# Designing an antibody against a DUF721 domain protein

An arginine near the end of a helix stands out on this target, a DUF721 domain-containing protein from the unclassified Parcubacteria group. It offers a charged tip for pairing and a long stem for packing, amid exposed phenylalanines and acidic residues.

Target sequence: MQGISGILKSTFNKRSVLSKQVQSGMIVEFVNELIHEYWGKKGAEQAKAKFIKNKILTIFTVNAGMSQEIKFKQNKILETVNTRFDERVLNQLKIVAGGIDKGDDIP

The starting binder is an antibody Fv: VH: EVQLQQSGAELVKPGASVKLSCKASGYTSKFDVIHWVKQRPGRGLEWIGRIFPPLGSTKYNLKFKSKATLTVDKPSSTAYMQLSSLTSEDSAVYYCARDHLTSNHPFAYWGQGTTLTVSS VL: QAVVTQESALTTSPGETVTLTCRSSTGAVTTSNYANWVQEKPRHLFTGLIGGTSDRVPGVPARFSGSLIGNKAALTITGAQTEDEAIYFCALLYNSVYVFGGGTKLTVL

Residues are numbered sequentially along each chain. That arginine is target R84, initially met by heavy-chain F31, V33, F52 and D99. Each variant is made from, and compared with, the best design so far, called the parent sequence. All structures and binding effects here are computed, not measured.

1. Say we engineer heavy-chain F31->R, F52->V and L55->Y into the binder: gain, loss, or no real change? A large predicted loss. In the parent sequence, heavy-chain F31 lies against target M26, E29 and F30, F52 against target R84 and F85, and L55 against target L18 and F85. The variant cannot be placed reliably. Disrupting so much nonpolar packing is a plausible cause, though no single change can be blamed.

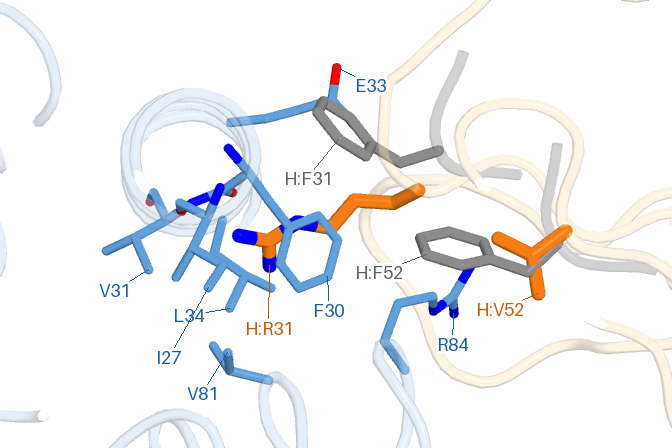
Heavy-chain F31->R and F52->V laid onto the parent's pose near target F30, E33, L34 and R84, with old side chains gray, new ones orange and target residues blue. Each close-up shows one of several predicted models, with close polar atoms joined by dashes; the text counts only contacts that most of the models share.

2. What does heavy-chain F52->D do to affinity? Predicted affinity decreases. The ring that rests on target R84 and F85 gives way to a short acid, and the binding pose becomes uncertain. A charge that might attract the arginine seems a poor substitute for a broad nonpolar face.

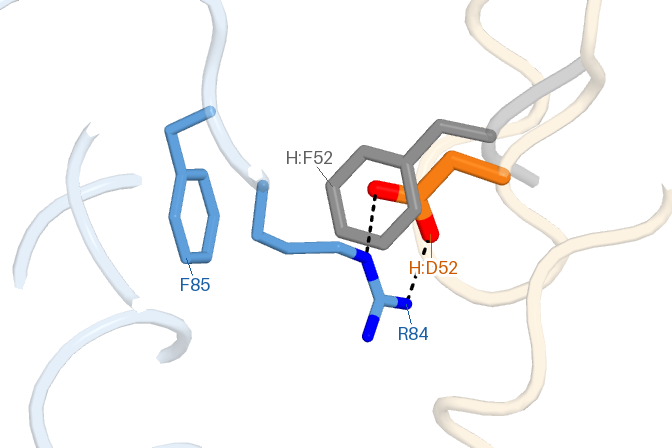
Heavy-chain F52->D beside target R84 and F85.

3. Does the variant with heavy-chain D32->E, R50->F and D99->E show enhanced affinity? No, modelled affinity is diminished. Beforehand, heavy-chain R50 forms a salt bridge with target D86, while heavy-chain D99 pairs with target R84 and heavy-chain D32 only grazes it. Phenylalanine cannot keep a salt bridge, which may matter, but there is no dependable pose to separate the effects.

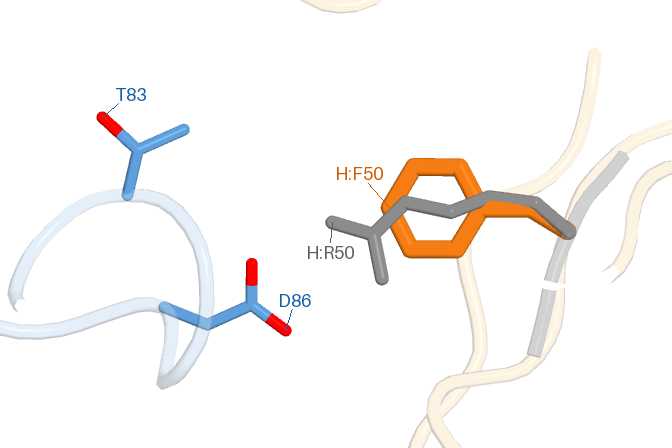
Heavy-chain R50->F laid onto the parent's pose near target T83 and D86.

4. If we swap in heavy-chain F31->V, does the binder hold on any differently? Yes, it is predicted to lose some hold. The phenylalanine spans target M26, E29 and F30, and its backbone hydrogen-bonds to target R84. Valine's placement is uncertain, but although nonpolar, it is probably too short to cover this patch.

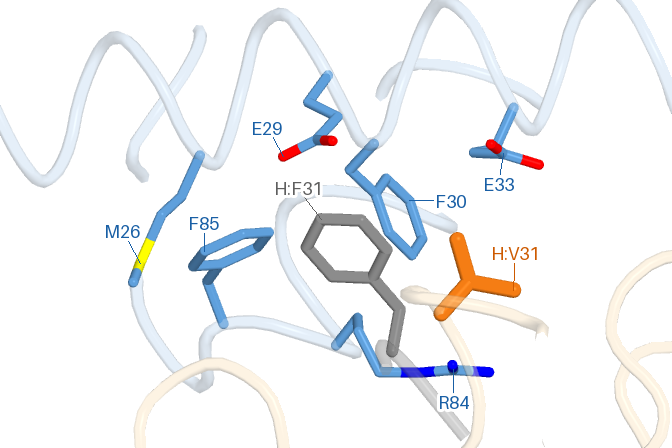
Heavy-chain F31->V among target M26, E29, F30 and R84.

5. Suppose we introduce heavy-chain V33->I, S57->T and N104->L: what happens to binding? It is predicted to improve, and this variant becomes the parent sequence. The new leucine packs against target K76 and T80, where asparagine only brushes K76. Isoleucine keeps the packing on target R84, while threonine drops serine's hydrogen bond to target D86. Elsewhere, target K76 gains a salt bridge with light-chain D55 and a backbone hydrogen bond with heavy-chain T102, and heavy-chain L55 reaches target M26. A snugger fit around the lysine may explain the gain, though the changes are not tested separately.

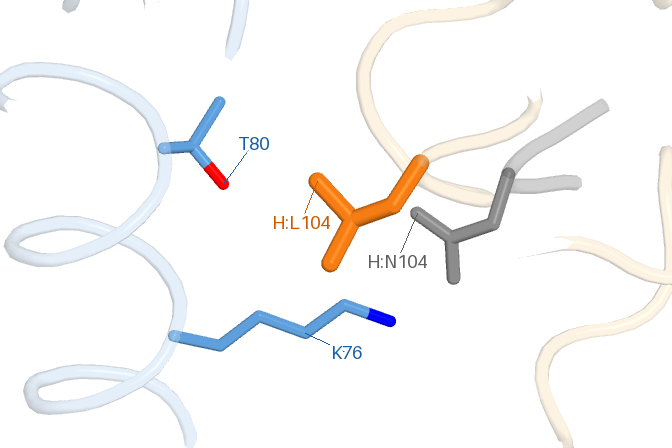
Heavy-chain N104->L beside target K76 and T80.

6. Are heavy-chain K30->H and P54->Y together a gain in affinity? No, computed affinity is about the same, so neither is kept. Histidine gives up lysine's salt bridge to target E29. Tyrosine hydrogen-bonds to that glutamate while preserving proline's packing on target M26, and light-chain Y34 adds a hydrogen bond to target T83. The trades may simply cancel.

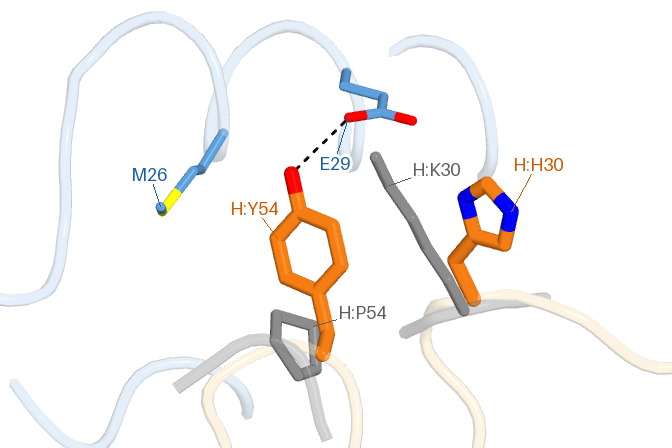
Heavy-chain P54->Y and K30->H with target M26 and E29.

7. Say we put heavy-chain I33->E into the binder: gain, loss, or no real change? A predicted loss. Glutamate still packs against target R84 and even adds a salt bridge, but heavy-chain T102 loses its backbone hydrogen bond to target K76. With heavy-chain D99 already paired to the arginine, stripping water from another acid may cost more than the bridge returns.

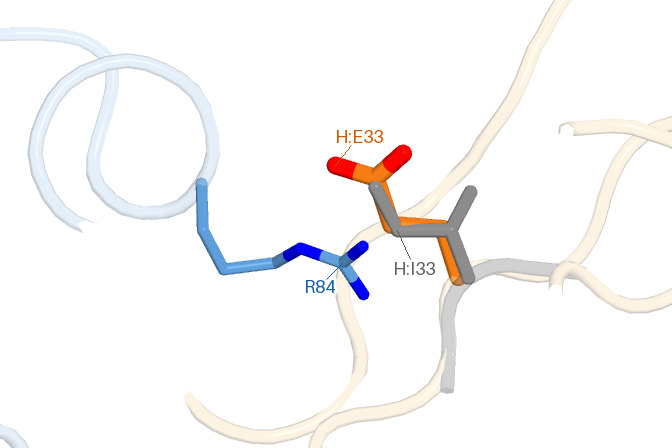
Heavy-chain I33->E next to target R84.

8. How do heavy-chain S29->Q and T102->N affect affinity? It decreases in the model. Glutamine loses serine's hydrogen bond to target E33. Asparagine makes only glancing contacts, whereas threonine packs against target E37 and Y38 and has a backbone hydrogen bond to target K76. Heavy-chain L101 picks up contacts with target E33 and R84, apparently too little to compensate.

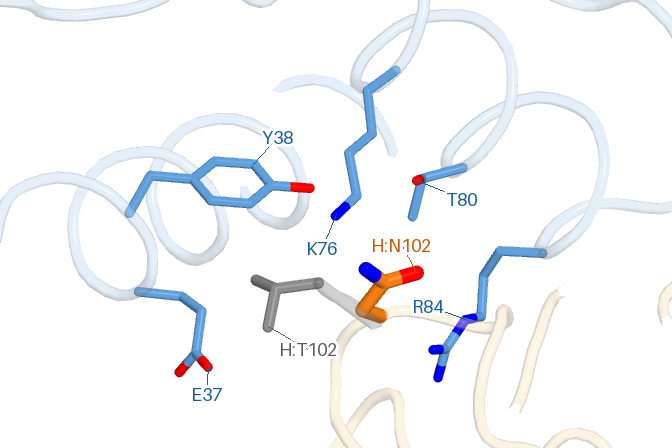
Heavy-chain T102->N among target E37, Y38, K76, T80 and R84.

9. Does the variant with heavy-chain F52->M, L101->I and T102->A bind better than the parent sequence? No, its predicted affinity is diminished. Methionine keeps contact with target R84 and F85, and isoleucine stays on target F30 while trading L34 for R84. Alanine loses threonine's packing on target E37 and Y38 and the backbone bond to target K76. That looser fit may outweigh a new hydrogen bond from light-chain Y34 to target T83, though any of the changes could contribute.

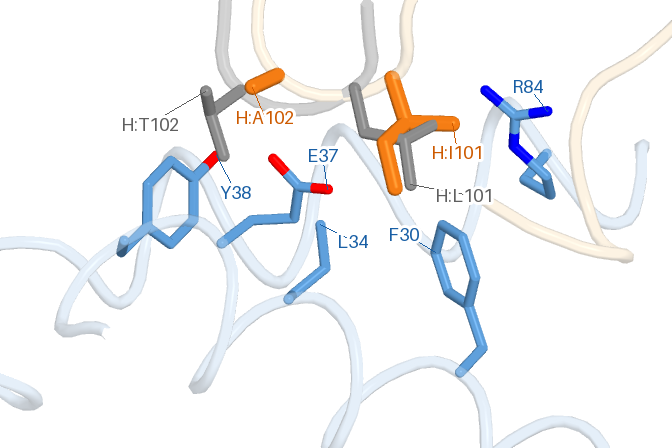
Heavy-chain L101->I and T102->A with target F30, L34, E37, Y38 and R84.

10. If we swap in heavy-chain H105->A and light-chain L93->K, does the binder hold on any differently? Yes, it is expected to hold on better, and both changes join the parent sequence. Neither old residue touches the target consistently, nor does the alanine, and the lysine just skims target T83. These contacts do not explain the gain.

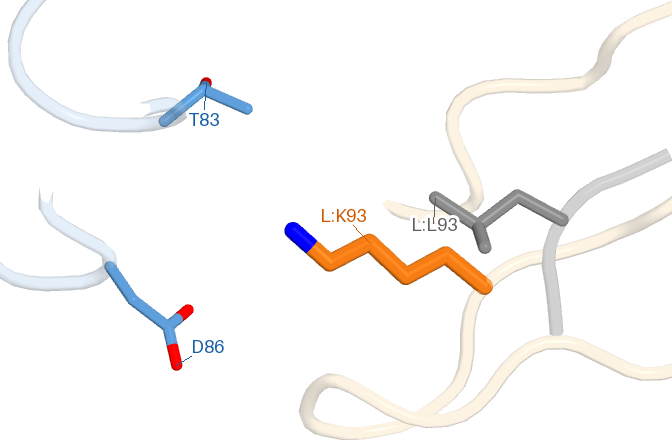
Light-chain L93->K near target T83 and D86.

11. Suppose heavy-chain F52->S and L101->D go in: what happens to binding? It is predicted to weaken. Serine loses the ring's packing on target R84 and F85. Aspartate presses against target F30 and L34, which leucine touches only lightly in this parent, but brings negative charge close to target E37. Lost packing and repulsion are both plausible causes, despite new links from heavy-chain T102 to target E37 and light-chain K93 to target D86.

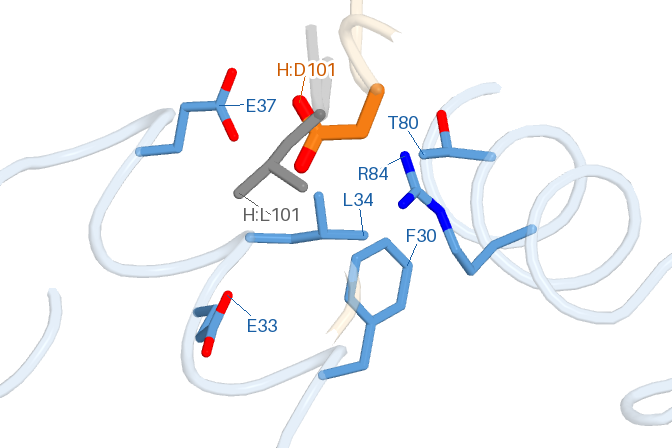
Heavy-chain L101->D among target F30, E33, L34 and E37.

12. Is heavy-chain I33->W with F52->E a gain-of-affinity pairing? No, it sharply reduces predicted affinity. Tryptophan keeps the packing on target R84 and extends to D86, but glutamate merely grazes target F85, where phenylalanine covers both it and R84. Heavy-chain F31 also slips off target E33, and heavy-chain T102 loses its backbone bond to target K76. The added bulk may shift the interface, compounding the loss of the phenylalanine.

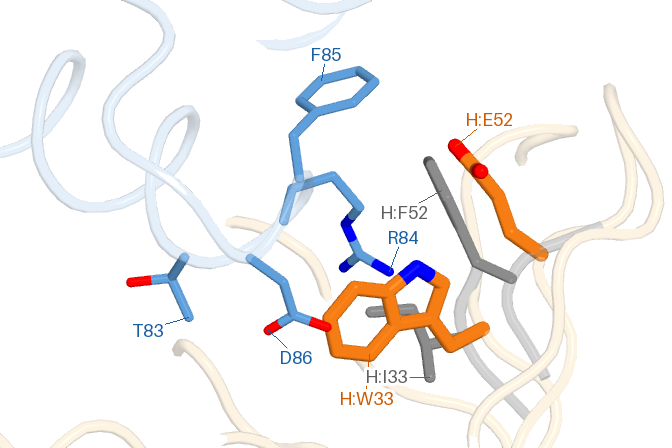
Heavy-chain I33->W and F52->E with target T83, R84, F85 and D86.

13. Say we engineer in heavy-chain F31->N: gain, loss, or no real change? A large computed loss. Asparagine retains contact with target F30 and the backbone bond to target R84, and it hydrogen-bonds to target E33. However, the ring's packing on target M26, E29 and E33 disappears. As with valine, a small side chain seems unable to cover enough of this helix.

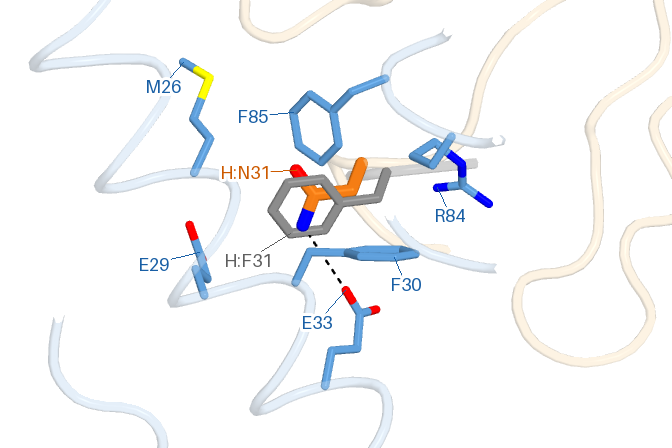
Heavy-chain F31->N among target M26, E29, F30, E33 and R84.

14. What is the effect of heavy-chain D99->T on affinity? Predicted affinity increases, and the change is carried forward. Threonine gives up aspartate's salt bridge and hardly reaches target R84. That arginine instead pairs with heavy-chain D32 and hydrogen-bonds to the backbone of heavy-chain H100, while heavy-chain L101 settles against target E33. Removing one acid may free the arginine to find a better arrangement.

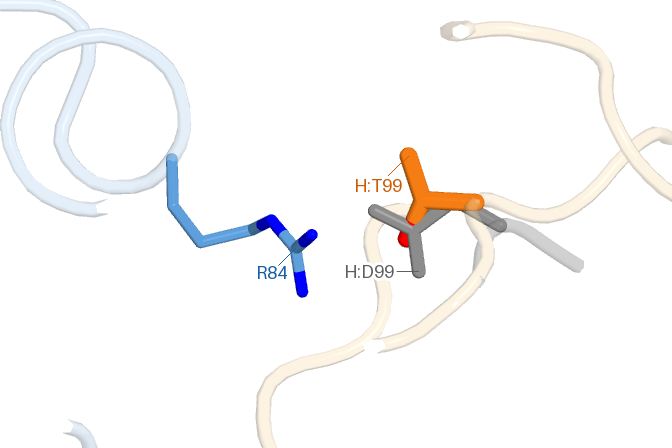
Heavy-chain D99->T beside target R84.

15. Does the heavy-chain F31->Y variant show enhanced affinity over the parent sequence? No, modelled affinity is comparable, so phenylalanine stays. Tyrosine keeps the packing on target M26, E29, F30, E33 and F85 and the backbone bond to target R84. It adds hydrogen bonds to target E29 and the backbone of target M26 without evident benefit, suggesting that the ring does most of the work.

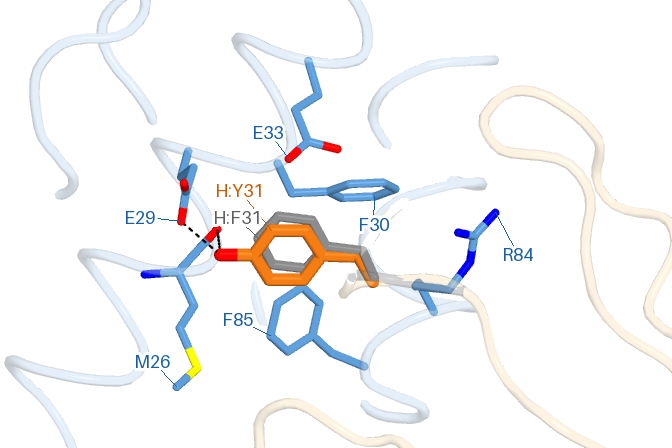
Heavy-chain F31->Y among target M26, E29, F30, E33 and F85.

The best design is variant 14, predicted to bind far better than the start. It carries heavy-chain V33->I, S57->T, D99->T, N104->L and H105->A, plus light-chain L93->K.

Final sequence: VH: EVQLQQSGAELVKPGASVKLSCKASGYTSKFDIIHWVKQRPGRGLEWIGRIFPPLGTTKYNLKFKSKATLTVDKPSSTAYMQLSSLTSEDSAVYYCARTHLTSLAPFAYWGQGTTLTVSS VL: QAVVTQESALTTSPGETVTLTCRSSTGAVTTSNYANWVQEKPRHLFTGLIGGTSDRVPGVPARFSGSLIGNKAALTITGAQTEDEAIYFCALKYNSVYVFGGGTKLTVL

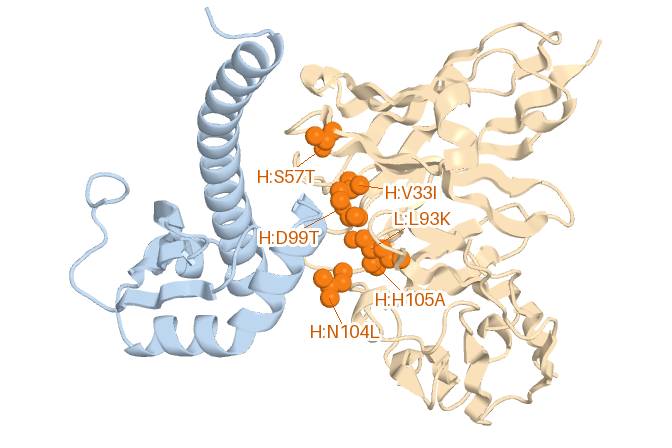
The final complex, with the target pale blue, the binder pale orange and side chains that differ from the start as orange spheres.

The predictions favor a binder that covers target M26, F30, F85 and the stem of R84 with broad nonpolar surfaces. That means an aromatic ring at heavy-chain 31, either phenylalanine or tyrosine, and phenylalanine at heavy-chain 52. The best design surrounds these with heavy-chain I33 on target R84, L101 on target F30 and L34, T102 on target E37 and Y38, and L104 on target K76 and T80, though support for these comes mostly from combined changes.

Around that core, the favored model pairs heavy-chain D32 with target R84, light-chain D55 with target K76, and both heavy-chain R50 and light-chain K93 with target D86. The predictions argue against small side chains at heavy-chain 31 and acids at heavy-chain 33, 52 and possibly 101, and they prefer threonine to aspartate at heavy-chain 99. Target R84 appears better served by packing, backbone hydrogen bonds and a well-placed acid than by a crowd of negative charges.